Designing an antibody against an archaeal ArsR family regulator

The binder covers a surface of helices, strands and a loop, where charged side chains lie among small hydrophobic patches. That surface belongs to an ArsR family transcriptional regulator from a Candidatus Woesearchaeota archaeon.

Target sequence: MPVKRKYAELRRLLLENFSKGQKTVNQAATETGINWRTVDNHIIYLAGKGYLKEVFVSRYVKIYEITERGRTALAGGGV

Starting antibody Fv: VH: EVQLVESGGGLVQPGGSLRLSCAASGFTISLDYISWVRQAPGKGLEWVSVIYFKGETNYADSVKGRFTISRHNSKNTLYLQMNSLRAEDTAVYYCARNLLSDRVWGQGTTVTVSS VL: DIVMTQSPSFLSASVGDRVTITCRASQGINVLVAWYQQKPGKAPKLLIYAASILKSGVPSRFSGSGSGTEFTLTISSLQPEDFATYYCQQNGFSPPWTFGQGTKLEIK

Structure prediction before any mutation:
Amino acid sequence: MPVKRKYAELRRLLLENFSKGQKTVNQAATETGINWRTVDNHIIYLAGKGYLKEVFVSRYVKIYEITERGRTALAGGGV
Amino acid sequence: EVQLVESGGGLVQPGGSLRLSCAASGFTISLDYISWVRQAPGKGLEWVSVIYFKGETNYADSVKGRFTISRHNSKNTLYLQMNSLRAEDTAVYYCARNLLSDRVWGQGTTVTVSS
Amino acid sequence: DIVMTQSPSFLSASVGDRVTITCRASQGINVLVAWYQQKPGKAPKLLIYAASILKSGVPSRFSGSGSGTEFTLTISSLQPEDFATYYCQQNGFSPPWTFGQGTKLEIK
């Protein structure tokens, strides 16, 4: 239970952060105060659920943008 | 498809007030973040204000304290309340959906601030 | 605030020409730049986002490049419908999302 609740809290924080505009993984980490590696892992989950989409990917930079499905999930209280 | 239609522009005296509307269709404005952007005659584009999904707002310094962005969710409509209007606020005002990959603009509504 | 500086402010060119418009950001913005086309009396139209990604439906003669502080929009072979004003905009994660001053592209 504690680990599951913590992951849900982090995912919601990240999705709320992306709801204010597209950004890199590093920018999301800086803004939320969450460790970069943890952010990257949760972004994989959020993208897999269709809540984020990749708008640019290179060797060094990944930029994501929230989807309508992501905004709907955020409004509904579940992530 | 996604559409934004601005209205409420007109002629107003300096110091006056005006409320702009932006009616959205094809998406739910309460689930998105939308900006007002303006363009003075013969000039470039200037971002004015944004309202985010959770209701947080931000403003350009040139309009802080005078303009208020808001929305009415059941009407799917965005508003810009403009108070203490100045000549330099004369512009075409656009509302714009802020998605990077699919940014959509309204047609604009004209505000003229003149004696 | 991030200042976006476009050059040139005016450009005179002929149909078939290759033109390049440059936009410089006052600080690093990664690839978070959009390019717009605007014709008189119309709203701006998105051409390119993330510095280099062409918006669906935009002709392939338009291309964008750059990262960090310097960005370019290129039109490889001008068409009559391309005579317009062009703007860059920085799309950083927080406002204000500032525009360049514009480049008016006129027929020679």

Nothing is measured in a lab: the structures are predicted, and the model's interface score decides each outcome. Antibody residues are marked HC (heavy chain) or LC (light chain) and numbered sequentially along each chain; unmarked residues are the target's. Each variant is compared with the parent sequence, the best design so far.

What does threonine do in place of HC Leu31, a CDR-H1 residue whose backbone hydrogen-bonds to Arg71? Predicted binding is weaker, and leucine stays. The variant cannot be placed reliably on the target. Threonine offers the same backbone, so the larger hydrophobic side chain probably matters.

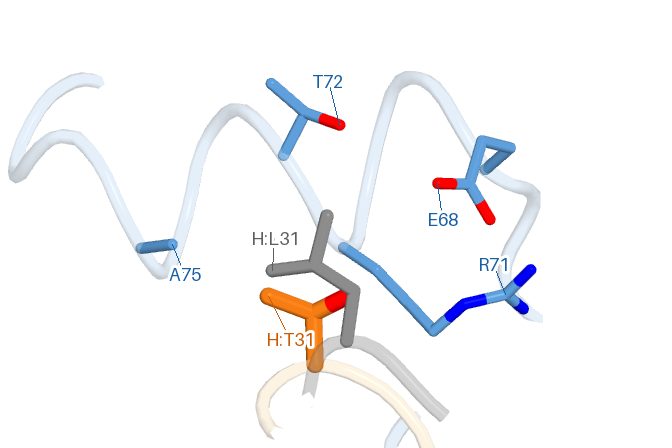
Threonine (orange) in place of HC Leu31 (gray), with target Glu68, Arg71, Thr72 and Ala75 (blue). Here and below, any dashes link polar atoms that lie close in one sampled model; some don't hold up in repeat predictions, and the text doesn't count them.

HC Asp32 forms a salt bridge with Arg71, while HC Ser101 in CDR-H3 hydrogen-bonds to Lys53 and Glu65. What about tyrosine in place of the aspartate and threonine in place of the serine? The modelled interface improves, and both are kept. Tyrosine lies against Arg71 and hydrogen-bonds to Glu68; threonine keeps serine's bonds and reaches Val55. The added packing may outweigh losing the salt bridge and the HC Leu31 backbone bond.

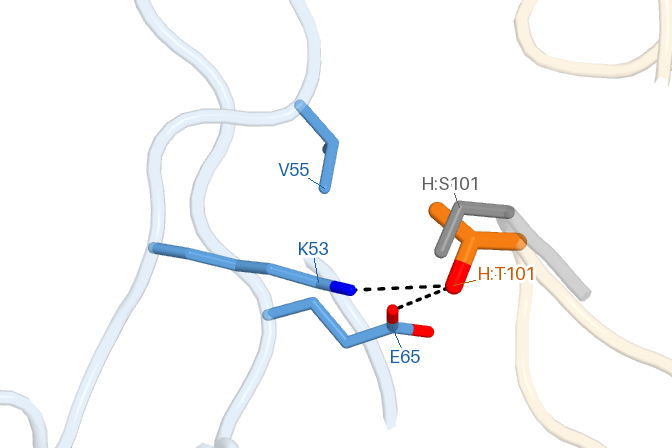
Threonine in place of HC Ser101, with Lys53, Val55 and Glu65.

In CDR-H2, what follows from arginine in place of HC Tyr52, which rests on Lys20, and valine in place of HC Phe53, which covers Leu74 and Ala75? Predicted binding is much weaker, and both are dropped. No trustworthy structure emerges, though arginine might repel Lys20 and valine might cover too little.

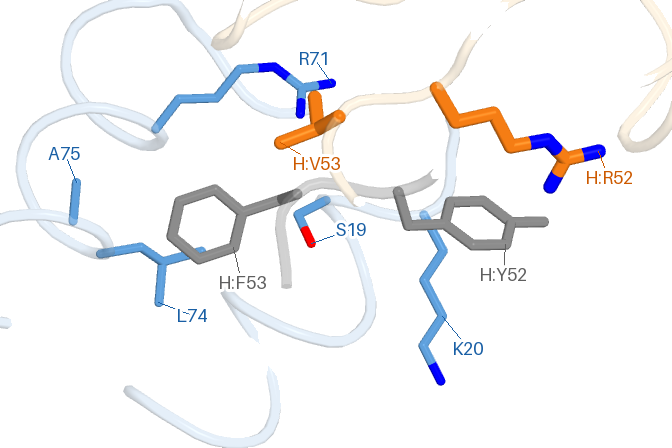
Arginine and valine in place of HC Tyr52 and HC Phe53, with Lys20, Leu74 and Ala75.

HC Leu99 in CDR-H3 leans on Glu65. How does arginine fare in its place? It is predicted to destabilize the complex greatly, so leucine remains. The binding geometry becomes uncertain. Although Glu65 offers an opposite charge, arginine may be too long or too near Arg71.

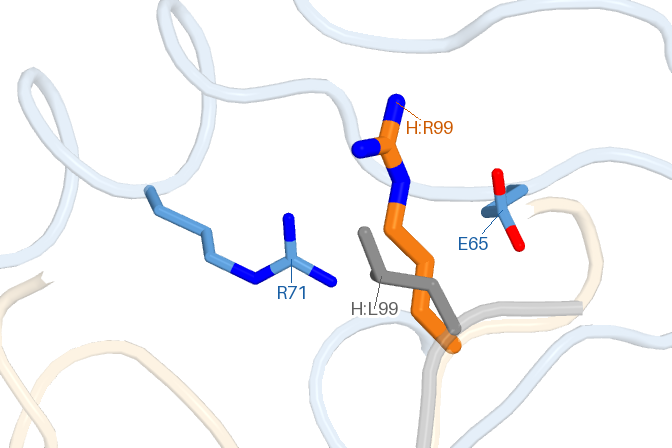
Arginine in place of HC Leu99, with Glu65 and Arg71.

What about glutamate in place of HC Tyr32, which touches Arg71 and hydrogen-bonds to Glu68? The variant is inferior by the score and is discarded. Glutamate forms a salt bridge with Arg71 but approaches the similarly charged Glu68, and LC Ala50 loses contact with Phe56. Repulsion and the missing ring plausibly cost more than the bridge returns.

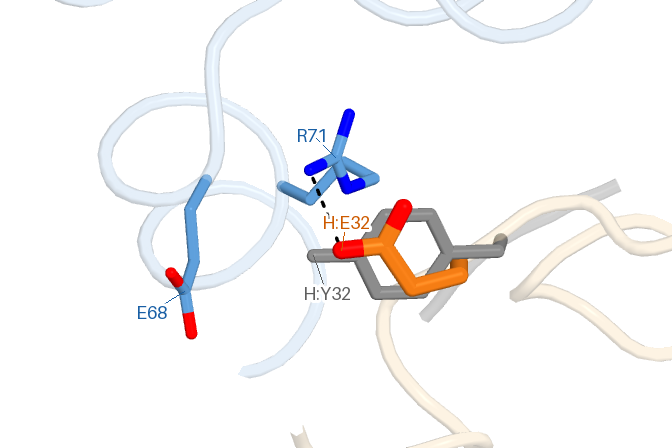
Glutamate in place of HC Tyr32, with Glu68 and Arg71.

HC Glu56 in CDR-H2 makes a salt bridge with Lys20. What happens with tyrosine in its place? The mutation is predicted to be very harmful, and glutamate stays. There is no dependable arrangement to inspect, but losing the charge pair is a likely cause.

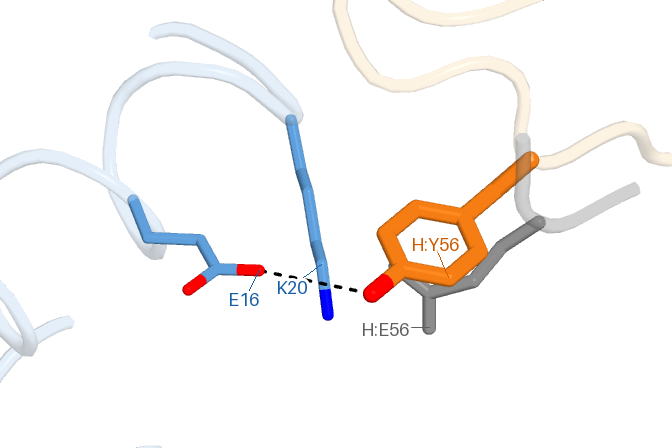
Tyrosine in place of HC Glu56, with Glu16 and Lys20.

How does isoleucine do in place of HC Phe53, the ring against Leu74 and Ala75? Predicted binding is stronger, and isoleucine joins the parent sequence. It settles against Arg71, and the HC Leu31 backbone bond to that residue returns. A compact but still substantial hydrophobic group may let the neighbouring loops sit better.

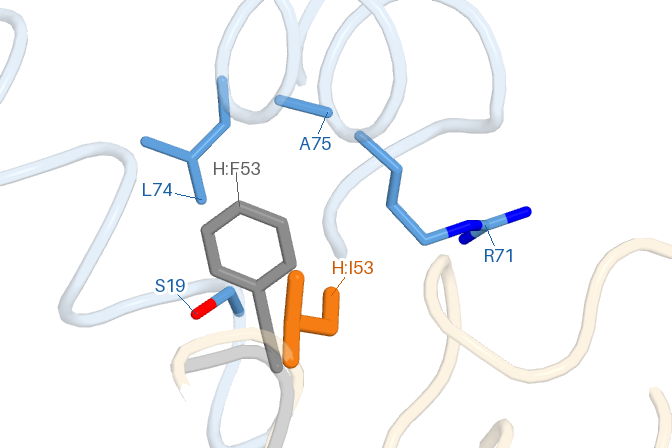
Isoleucine in place of HC Phe53, with Ser19, Arg71, Leu74 and Ala75.

HC Thr101 contacts Val55 and hydrogen-bonds to Glu65, while LC Asn30 in CDR-L1 grazes Thr24, Gln27 and Val61. What comes of isoleucine in place of the threonine and lysine in place of the asparagine? The modelled interface deteriorates sharply, and neither is kept. The antibody finds no convincing placement. Removing the hydroxyl that bonds to Glu65 could explain this, though lysine may contribute.

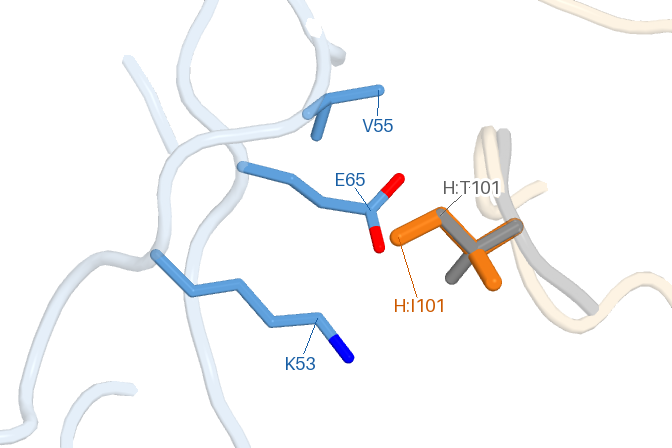
Isoleucine in place of HC Thr101, with Lys53, Val55 and Glu65.

HC Leu99 contacts Glu65, LC Leu32 contacts Ile63, and LC Phe93 in CDR-L3 brushes Gln27. What if proline, alanine and threonine take their respective places? Predicted binding is weaker, so the parent sequence stands. Proline still meets Glu65, threonine hydrogen-bonds to Glu31, and HC Asp102 gains a salt bridge with Arg71. However, alanine falls short of Ile63 and HC Leu100 loses its packing against Gln22 and Val55, which may outweigh those gains.

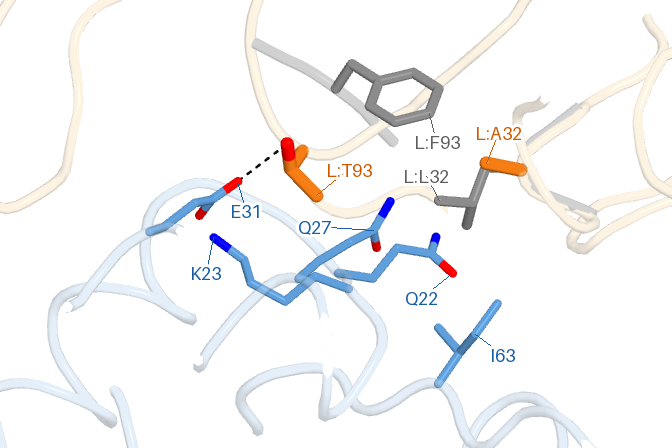
Alanine and threonine in place of LC Leu32 and LC Phe93, with Gln27, Glu31 and Ile63.

HC Tyr33 lies over Lys20 and Gly21, and HC Lys54 touches Glu16 near the positive Arg12. What about glutamine in place of the tyrosine and leucine in place of the lysine? The pair is predicted to stabilize the complex and is carried forward. Glutamine hydrogen-bonds to the Lys20 backbone, while leucine fits against Glu16 and Leu74. The new bond, added packing and relief of repulsion could each help.

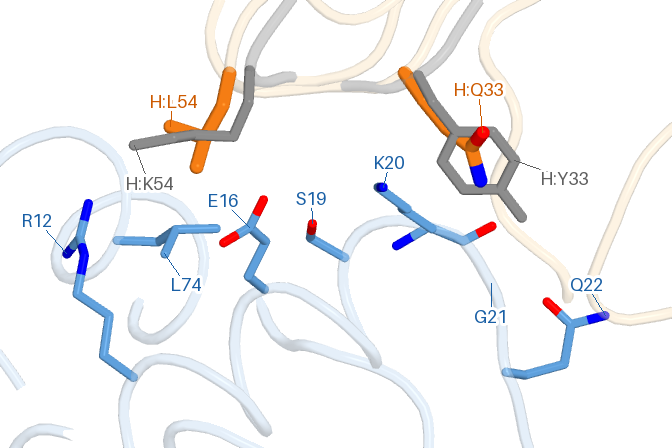
Glutamine and leucine in place of HC Tyr33 and HC Lys54, with Arg12, Glu16, Lys20 and Leu74.

What results from glutamate in place of HC Tyr32, now packed against and hydrogen-bonded to Arg71, plus glutamine in place of HC Glu56, the partner of Lys20? The variant is far inferior by the score and is set aside. Glutamate pairs with Arg71, but glutamine only skims Glu16 and Lys20. One new salt bridge apparently cannot replace both the ring and the old bridge.

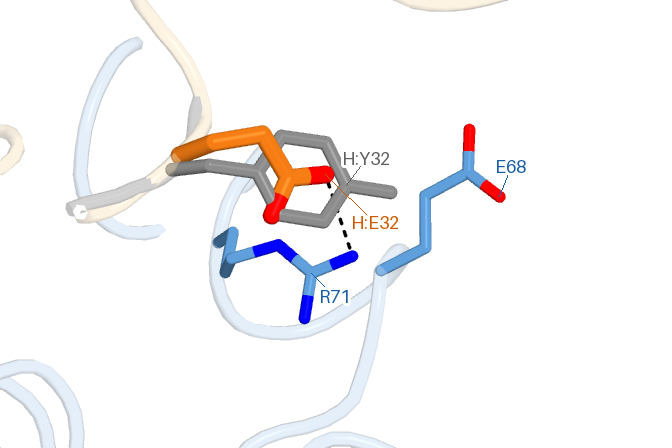
Glutamate in place of HC Tyr32, with Glu68 and Arg71.

What does leucine do in place of LC Asn30, which now just brushes Val61? It is predicted to be helpful and is retained. Leucine makes only glancing contact with Thr24, while elsewhere HC Ile53 meets Ser19. These contacts do not clearly explain the gain.

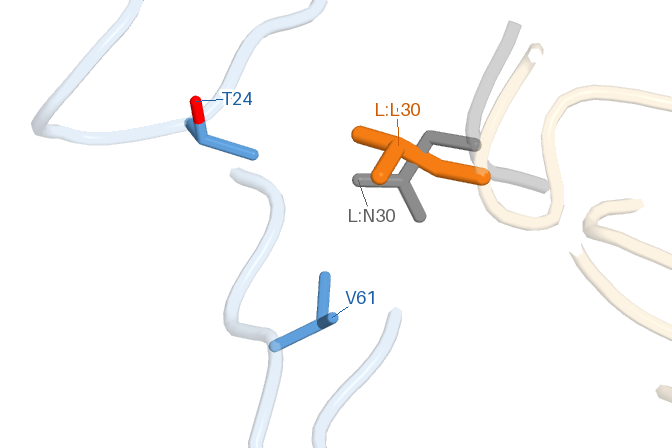
Leucine in place of LC Asn30, with Thr24 and Val61.

HC Leu31 holds Arg71 through packing and a backbone bond, LC Gly92 grazes Gln22, and LC Phe93 rests on Lys23 and Gln27. How do isoleucine, asparagine and glycine fare in their respective places? The modelled interface improves, and all three are kept. Isoleucine preserves the Arg71 contacts, asparagine hydrogen-bonds to Gln27, and glycine scarcely reaches Glu31. HC Gln33 also gains a bond to the Ser19 backbone. The new hydrogen bonds may help, but no mutation can be credited alone.

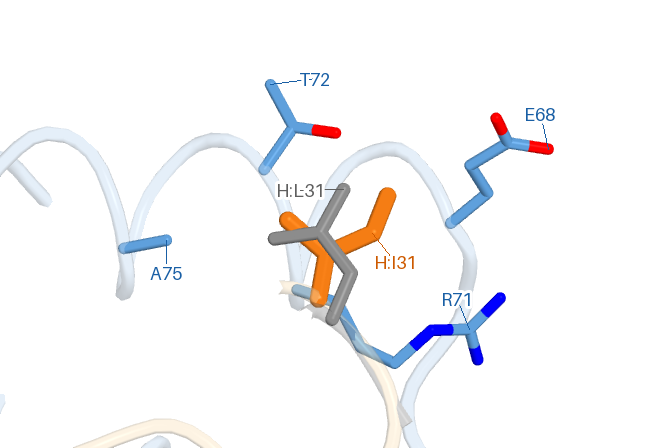
Isoleucine in place of HC Leu31, with Glu68, Arg71, Thr72 and Ala75.

What about valine in place of HC Leu54, which sits against Glu16 and Leu74? Predicted binding is weaker, and leucine stays. Valine touches the same residues, and HC Ile53 even gains contact with Leu74, so the contacts leave the result unexplained. Leucine's longer reach may fill the space better.

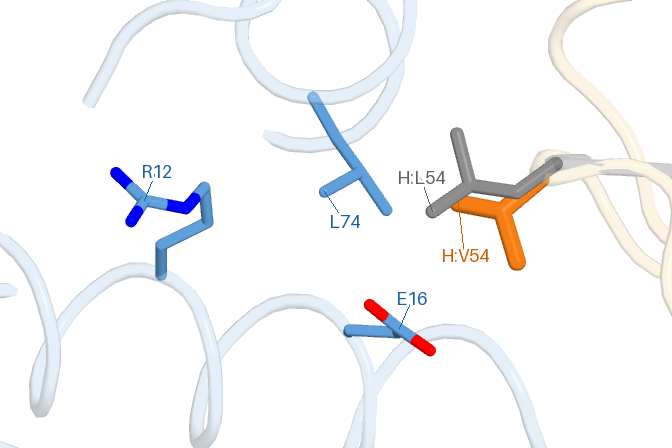
Valine in place of HC Leu54, with Arg12, Glu16 and Leu74.

What follows from arginine in place of HC Ser30, a CDR-H1 residue without lasting target contact, and glutamate in place of LC Tyr49, a framework residue skimming Val55? The variant is superior by the score and becomes the parent sequence. Arginine lies against Ala75 and hydrogen-bonds to its backbone, while the CDR-H3 contacts rearrange around Glu65. Glutamate sits near that same negative residue, so arginine seems the likelier contributor, though neither is tested alone.

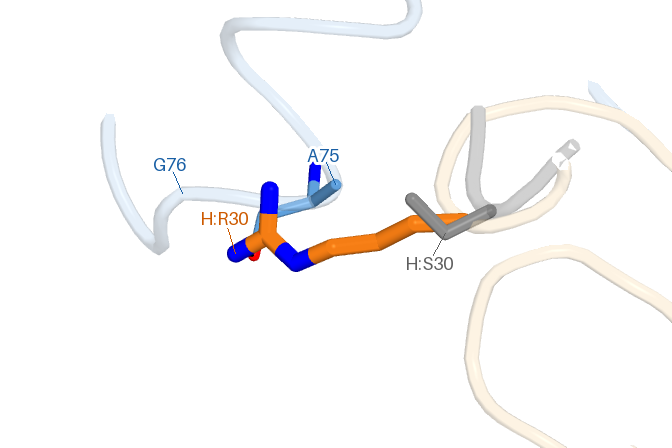
Arginine in place of HC Ser30, with Ala75 and Gly76.

HC Tyr52 rests on Lys20, HC Ile53 contacts Arg71 and Ala75, and LC Asn91 hydrogen-bonds to Gln22. What if isoleucine, threonine and leucine take their respective places? The combination is predicted to be very harmful and is rejected. Isoleucine still meets Lys20, threonine hydrogen-bonds to Arg71, and leucine has a backbone bond to Gln22. The cost may lie in lost packing at HC position 53 and the loss of HC Tyr32's bond to Arg71.

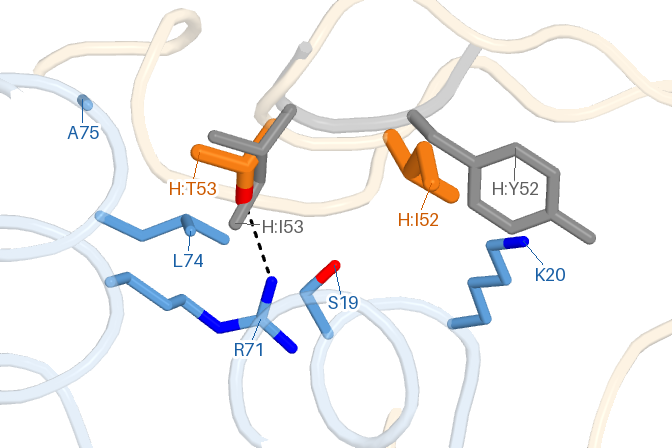
Isoleucine and threonine in place of HC Tyr52 and HC Ile53, with Lys20, Arg71 and Ala75.

The best design overall is the variant that adds HC Arg30 and LC Glu49. It also carries HC Ile31, HC Tyr32, HC Gln33, HC Ile53, HC Leu54, HC Thr101, LC Leu30, LC Asn92 and LC Gly93. Its interface is confidently modelled, and predicted binding is much stronger than at the start.

Its sequence: VH: EVQLVESGGGLVQPGGSLRLSCAASGFTIRIYQISWVRQAPGKGLEWVSVIYILGETNYADSVKGRFTISRHNSKNTLYLQMNSLRAEDTAVYYCARNLLTDRVWGQGTTVTVSS VL: DIVMTQSPSFLSASVGDRVTITCRASQGILVLVAWYQQKPGKAPKLLIEAASILKSGVPSRFSGSGSGTEFTLTISSLQPEDFATYYCQQNNGSPPWTFGQGTKLEIK

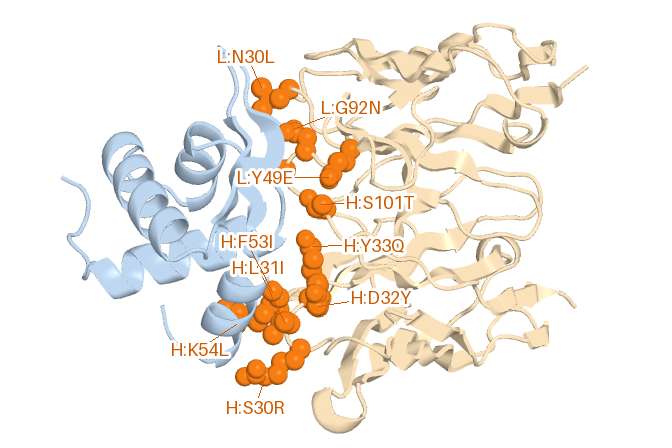
The whole final complex, with the target pale blue, the binder pale orange and side chains that differ from the start as orange spheres.

The predictions favor surrounding Arg71 with hydrophobic side chains at HC positions 31 and 53 and a tyrosine at HC 32, with HC Arg30 reaching Ala75. Around Lys20 they favor HC Tyr52, a negative charge at HC 56 and a hydrogen-bonding HC Gln33, while HC Leu54 spans Glu16 and Leu74. Along the strands, they favor leucines in CDR-H3, a hydroxyl at HC 101 for Glu65, and hydrophobic LC residues against Phe56 and Ile63. LC Asn91 and LC Asn92 supply bonds to Gln22 and Gln27. Several of these preferences rest on grouped mutations. The predictions argue against shrinking HC 31 or HC 54, giving up the Lys20 salt bridge, or trading packing at HC 32 or HC 99 for a charge merely because an opposite charge is nearby.